Engineer: How does an antibody grip a surface crowded with charged and polar side chains? That is the problem at this site on the phosphocarrier protein HPr.

The target sequence is: MLEESVTIINKLGLHARAAGKLVETTSRFSCDVTIEKDGRNVDGKSIMAMMMLAAGKGTDITIKTNGEDEEDAIKAIIALINERFGEDE

The starting antibody Fv is: VH: QVQLVQSGAEVKKPGASVKVSCKASGYTFESPLVHWVRQAPGQGLEWMGRINVFYGFKKYAPRLQDRVTMTRDTSTSTVYMELSSLRSEDTAVYYCARQIYYFGEGGKDTMYWGQGTTVTVSS VL: DVVMTQSPLSLPVTLGQPASISCKSSQSLHPSNGKYYLNWFQQRPGQSPRRLIYKASNRESGVPDRFSGSGSGTDFTLKISRVEAEDVGVYYCMQTGSSPNTFGQGTRLEIK

Analyst: Polar groups that give up water need new partners. At the start, heavy-chain aromatics gather around the target's R28 and F29, while the light chain meets D32, N66 and E68. Binder residues carry H: or L:, target residues have no prefix, and numbering is sequential along each chain. All structures and binding changes here are computed by a model, not measured.

Engineer: What does H:F54Y+L:P31S do?

Analyst: It outperforms the start in silico and becomes the baseline. The ring at H:54 in CDR-H2 still lies against R28. In CDR-L1, serine replaces a proline with no steady contact and takes over from L:S32 in hydrogen bonding to N66, which L:N33 now touches too. Either swap could be responsible.

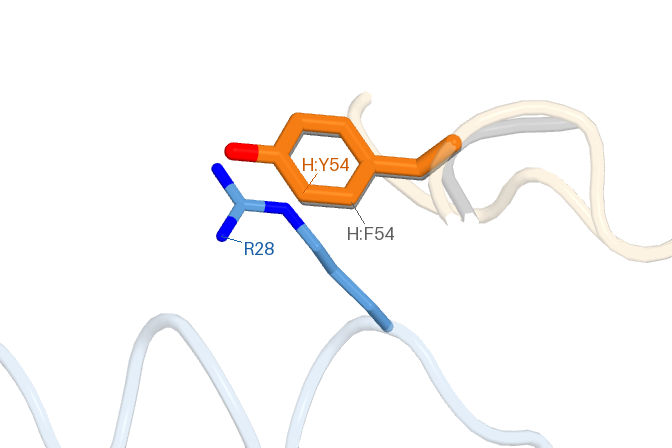
H:F54Y beside R28, with the old side chain gray, the new one orange and target residues blue. These views use one predicted model apiece and draw its polar contacts as dashes; a bond that most other predictions lack is treated as absent in the text.

Engineer: And H:Y54W+L:K55Y?

Analyst: That is a predicted loss. Tryptophan keeps the R28 contact, but L:Y55 cannot replace lysine's salt bridge to D32, and L:Y37 also loses its hydrogen bond there. Taking partners from that carboxylate is a plausible cost.

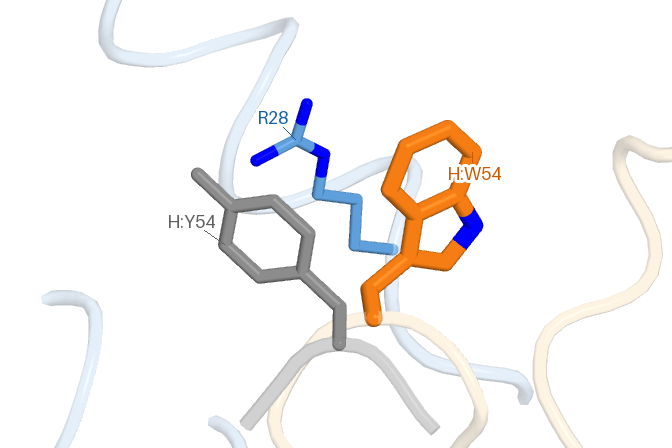
H:Y54W beside target R28.

Engineer: What about H:E30D+H:S31T in CDR-H1?

Analyst: It ranks lower than the baseline. H:D30 forms a salt bridge with R28, which glutamate only grazed, while H:T31 loses serine's faint contact with S27. These contacts don't explain the loss.

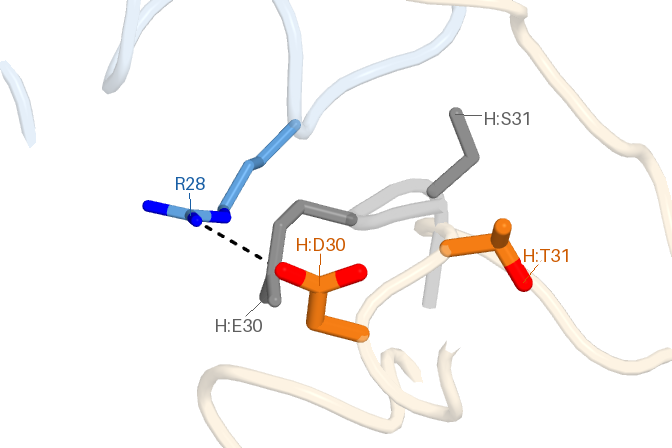
H:E30D+H:S31T near R28, with the old binder laid onto the new pose.

Engineer: How does H:S31G+H:Y54W+H:Y55A fare?

Analyst: It comes out far behind in the prediction, with no reliable placement on the target. H:Y55 had covered R28, F29 and A76, a patch alanine is too small to span. That is a likely cause, though the other swaps may contribute.

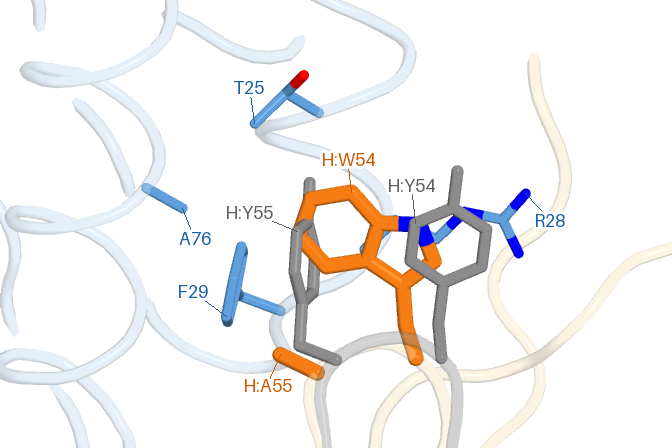
H:Y55A+H:Y54W with target T25, R28, F29 and A76.

Engineer: What happens with H:P32Q+L:T96K?

Analyst: It ranks about level, so the baseline stays. Where threonine simply touched E68, lysine adds a salt bridge and also hydrogen bonds to S30. Meanwhile, glutamine gives up proline's contact with R28, so the effects may cancel.

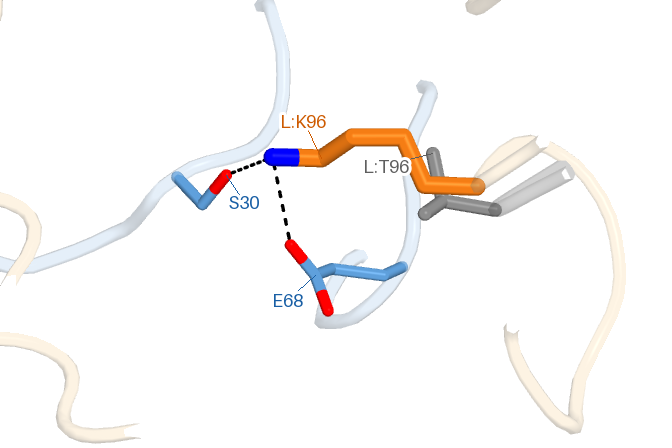
L:T96K with target S30 and E68.

Engineer: And H:R50L+L:Y37R?

Analyst: The pair underperforms in silico. L:R37 forms salt bridges with D32 and E68 but drops tyrosine's hold on N66. Leucine at H:50 still touches E68 yet cannot donate arginine's hydrogen bond to its backbone. The new charge pairs apparently don't repay those losses.

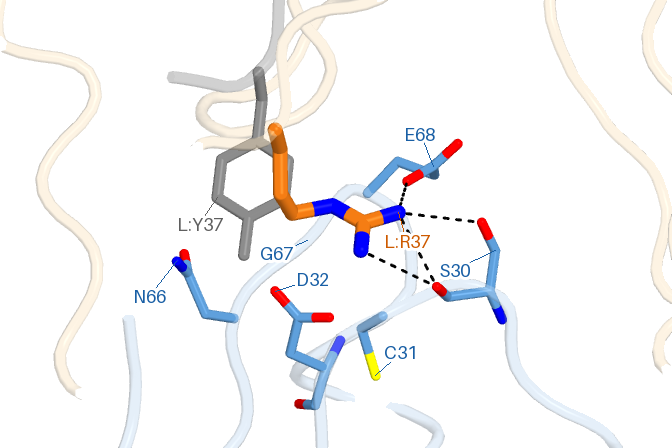
L:Y37R among target S30, C31, D32, N66, G67 and E68.

Engineer: What does H:E30T+L:S32I give?

Analyst: A predicted loss. H:30 stays at the fringe of S27 and R28. Isoleucine sits against M1 and N66 more fully than serine did, but neighboring L:N33 loses its hold on N66. The branched side chain may disturb the loop's polar contacts.

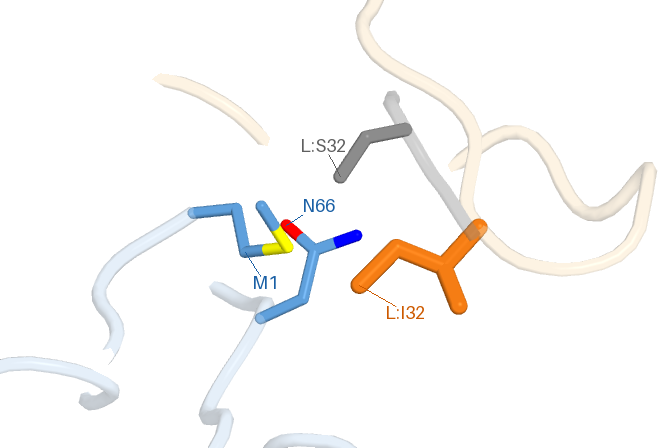
L:S32I near M1 and N66, with the old binder laid onto the new pose.

Engineer: How about H:L33F+L:K35R?

Analyst: This round ranks far lower. Phenylalanine meets F29, S30 and D69 in place of leucine's E68, and H:R50 loses its bond to the E68 backbone. L:R35 keeps lysine's charge but loses the D32 salt bridge, suggesting that geometry matters along with charge.

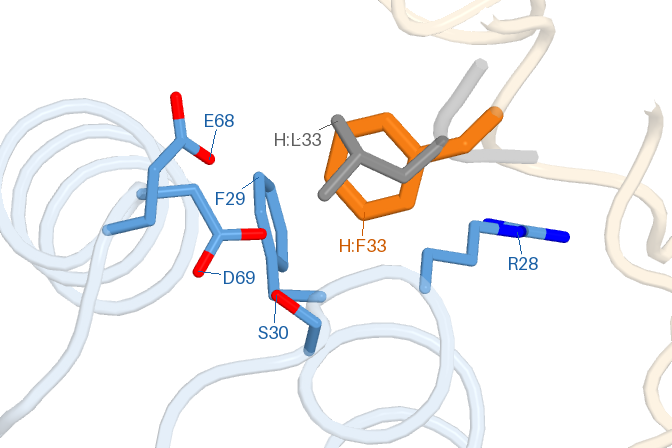
H:L33F among target R28, F29, S30, E68 and D69.

Engineer: And H:Y54N+L:Y37H?

Analyst: It is predicted to destabilize the complex. Asparagine keeps touching R28 and adds a hydrogen bond. Histidine retains the bond to the N66 backbone but loses tyrosine's bond to D32 and its fit against N66 and G67, perhaps because it is shorter.

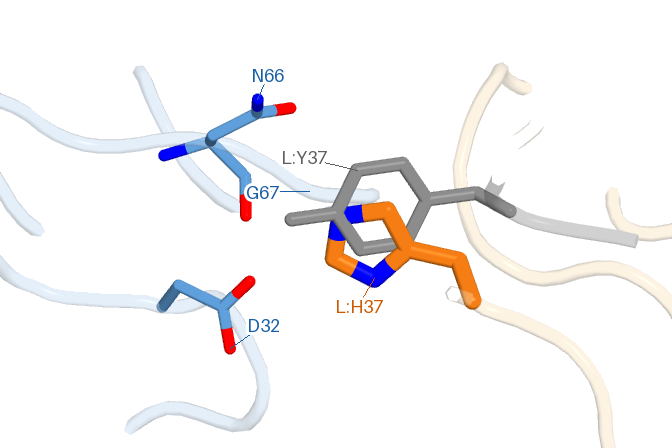
L:Y37H with target D32, N66 and G67.

Engineer: What comes of H:E30Y+H:Y55D?

Analyst: A large predicted loss, and the binding pose becomes uncertain. Aspartate puts a small, charged group where a ring covered F29 and A76. Both rounds that remove H:Y55 end this way, which implicates that ring without isolating it.

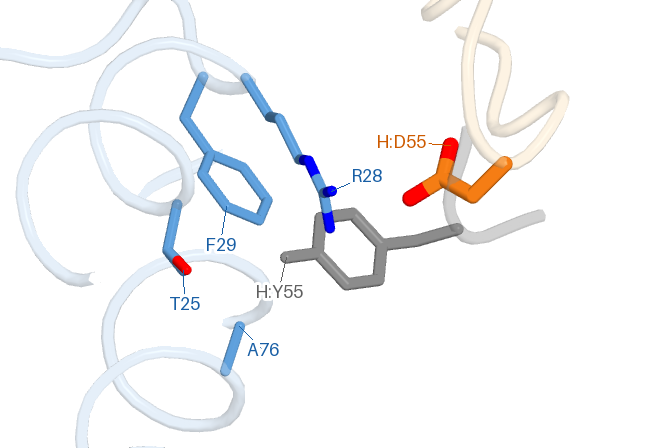
H:Y55D with target T25, R28, F29 and A76.

Engineer: What about H:Y102G+H:F103N in CDR-H3?

Analyst: It comes out ahead in the prediction, and both swaps join the baseline. H:102 has no stable contact either way, and asparagine only brushes S27 and K45, where phenylalanine leaned on S27. The contacts don't explain the gain. Less exposed aromatic surface or a freer backbone might.

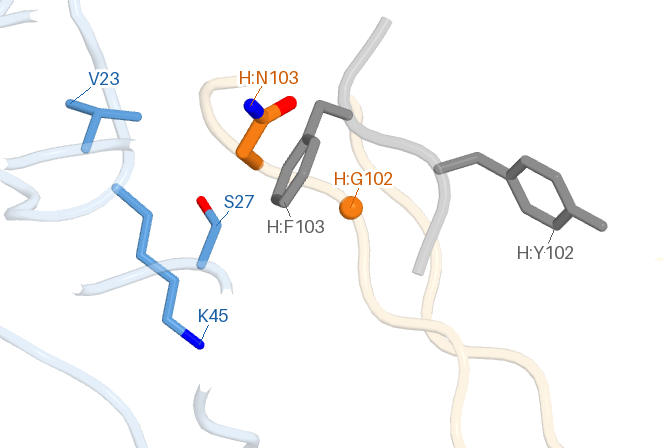
H:F103N+H:Y102G near target V23, S27 and K45.

Engineer: And H:N103F+L:E60Q+L:G97M?

Analyst: Together they underperform in silico. The restored phenylalanine moves to V23, L:60 stays out of the interface, and methionine skims N66, G67 and E68. H:R50 and L:T96 each lose a contact with E68, which may matter, but no single swap can be blamed.

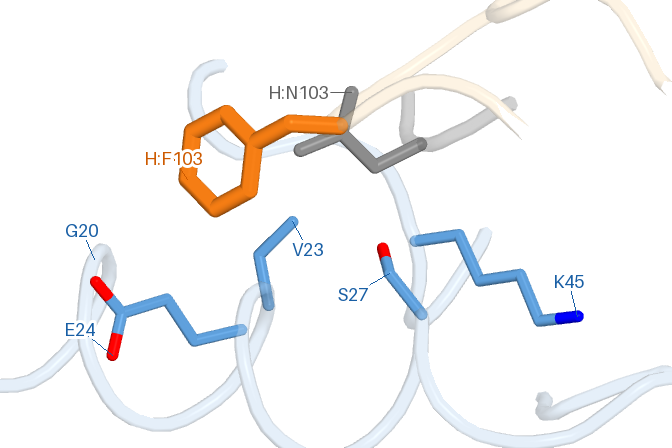
H:N103F near target G20, V23, E24, S27 and K45.

Engineer: How does H:E30L+H:R50L do?

Analyst: It falls far behind in the prediction. H:30 remains peripheral, while H:50 loses its salt bridge and hydrogen bond to E68 and its contact with D69. H:K59 picks up the E68 backbone, but this acidic loop seems to favor arginine over leucine at H:50.

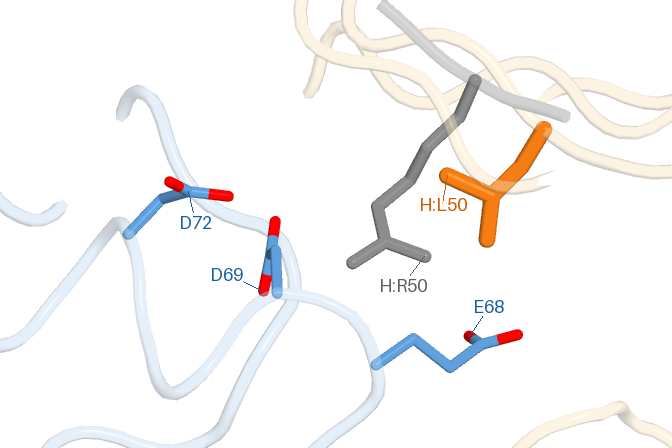
H:R50L facing target E68, D69 and D72.

Engineer: What of H:F57Y+H:N103Y?

Analyst: That ranks lower. H:Y57 keeps F29 and D72 and adds K75, while H:Y103 rests on S27 more fully than asparagine did. The added contact doesn't explain the loss, though it fits a pattern of rings faring poorly at H:103.

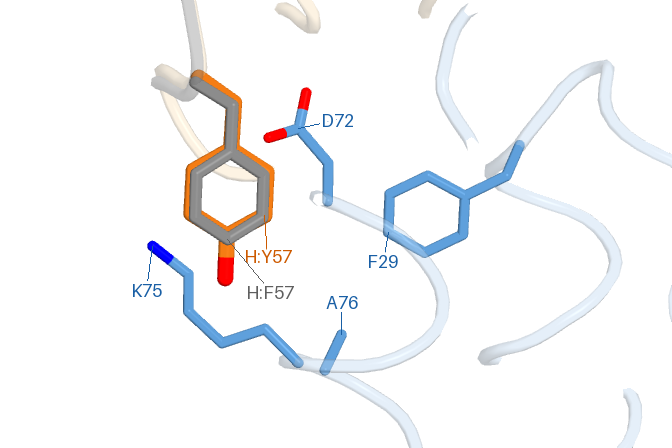
H:F57Y with target F29, D72, K75 and A76.

Engineer: And H:S31N+H:Y101L+L:N33Q?

Analyst: This is a predicted gain, and all three carry forward. H:31 still has no steady partner. Leucine keeps tyrosine's contact with R28, F29 and S30, giving up S27 and a hydrogen bond to the R28 backbone. L:Q33 leaves N66 to lie along D32 and hydrogen bond with T34 and the V33 backbone. Its extra methylene may bring that strand within reach.

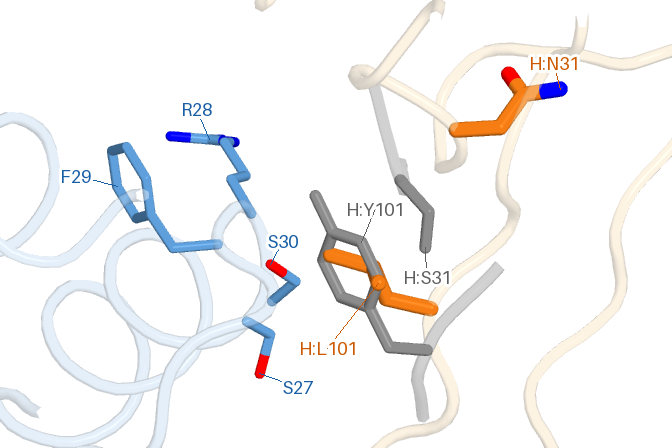
H:Y101L+H:S31N near target S27, R28, F29 and S30.

Engineer: What does L:E60Q+L:G97M do on this baseline?

Analyst: It is predicted to stabilize the complex and is kept. L:60 still makes no steady contact. Where glycine grazed the target's loop, L:M97 rests against N66 and pairs backbone to backbone with E68. L:S32 gains hydrogen bonds to D32 and N66, while L:Y37 releases N66. The pair's earlier loss may reflect H:N103F, but the baseline has also changed.

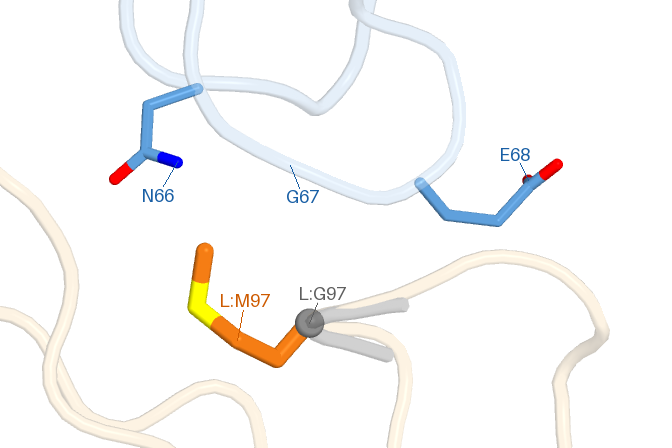
L:G97M beside target N66, G67 and E68.

Engineer: How about H:L101H+L:Q33N?

Analyst: It underperforms by a wide margin in silico. Histidine leaves R28, F29 and S30 for K45. Asparagine returns from the strand to N66, and L:S31 and L:S32 lose their bonds to D32. Disrupting both patches could explain the size of the drop.

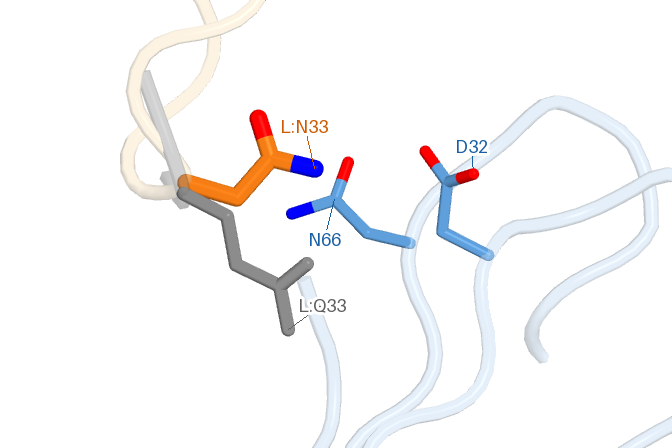
L:Q33N near D32 and N66, with the old binder laid onto the new pose.

Engineer: And H:N103Q+L:Q33L?

Analyst: The prediction is essentially unchanged, and neither swap is kept. H:Q103 touches S27 but lacks the hydrogen bonds asparagine now makes to S27 and K45, and the neighboring CDR-H3 backbone takes up those partners. Leucine loses the bonds to V33 and T34, yet keeps the packing and backbone bond with D32 and reaches D43. Holding D32 may matter more than having an amide.

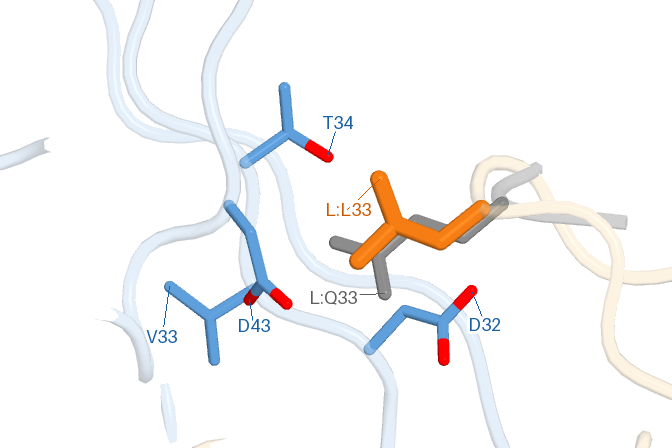
L:Q33L with target D32, V33, T34 and D43.

Engineer: Which design ranks highest overall?

Analyst: The one carrying H:S31N+H:F54Y+H:Y101L+H:Y102G+H:F103N and L:P31S+L:N33Q+L:E60Q+L:G97M. It ranks far above the start, with a confidently predicted interface.

Its sequence is: VH: QVQLVQSGAEVKKPGASVKVSCKASGYTFENPLVHWVRQAPGQGLEWMGRINVYYGFKKYAPRLQDRVTMTRDTSTSTVYMELSSLRSEDTAVYYCARQILGNGEGGKDTMYWGQGTTVTVSS VL: DVVMTQSPLSLPVTLGQPASISCKSSQSLHSSQGKYYLNWFQQRPGQSPRRLIYKASNRQSGVPDRFSGSGSGTDFTLKISRVEAEDVGVYYCMQTMSSPNTFGQGTRLEIK

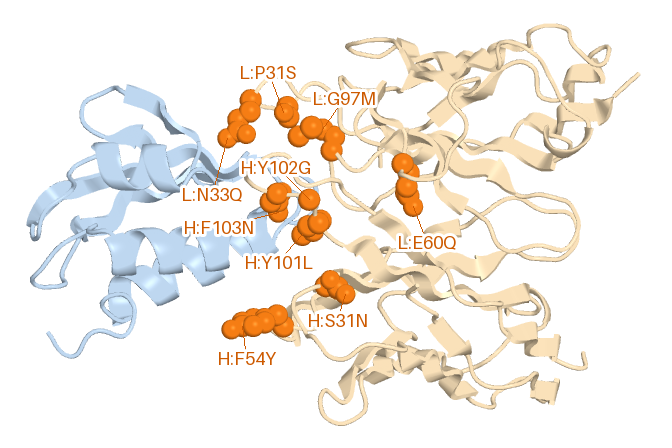
The whole final complex, with the target pale blue, the binder pale orange and side chains that differ from the start as orange spheres.

Engineer: So what does this target want from a binder?

Analyst: Since the swaps come in groups, each preference is an inference. The predictions favor aromatic and aliphatic cover over R28 and F29, centered on H:Y55 and supported by H:Y54, H:F57 and H:L101. They favor well-placed positive charges at the acidic residues: H:R50 by E68 and D72, and L:K35 by D32. Around D32 they also favor hydrogen bonds from L:S31, L:S32 and L:Y37, with glutamine or leucine at L:33, while L:M97 covers N66 and pairs with the E68 backbone. At H:103 they prefer an amide to a ring.

They disfavor shrinking H:Y55, putting leucine at H:50 and stripping D32 of partners. An extra salt bridge or more contact is no assurance of a predicted gain.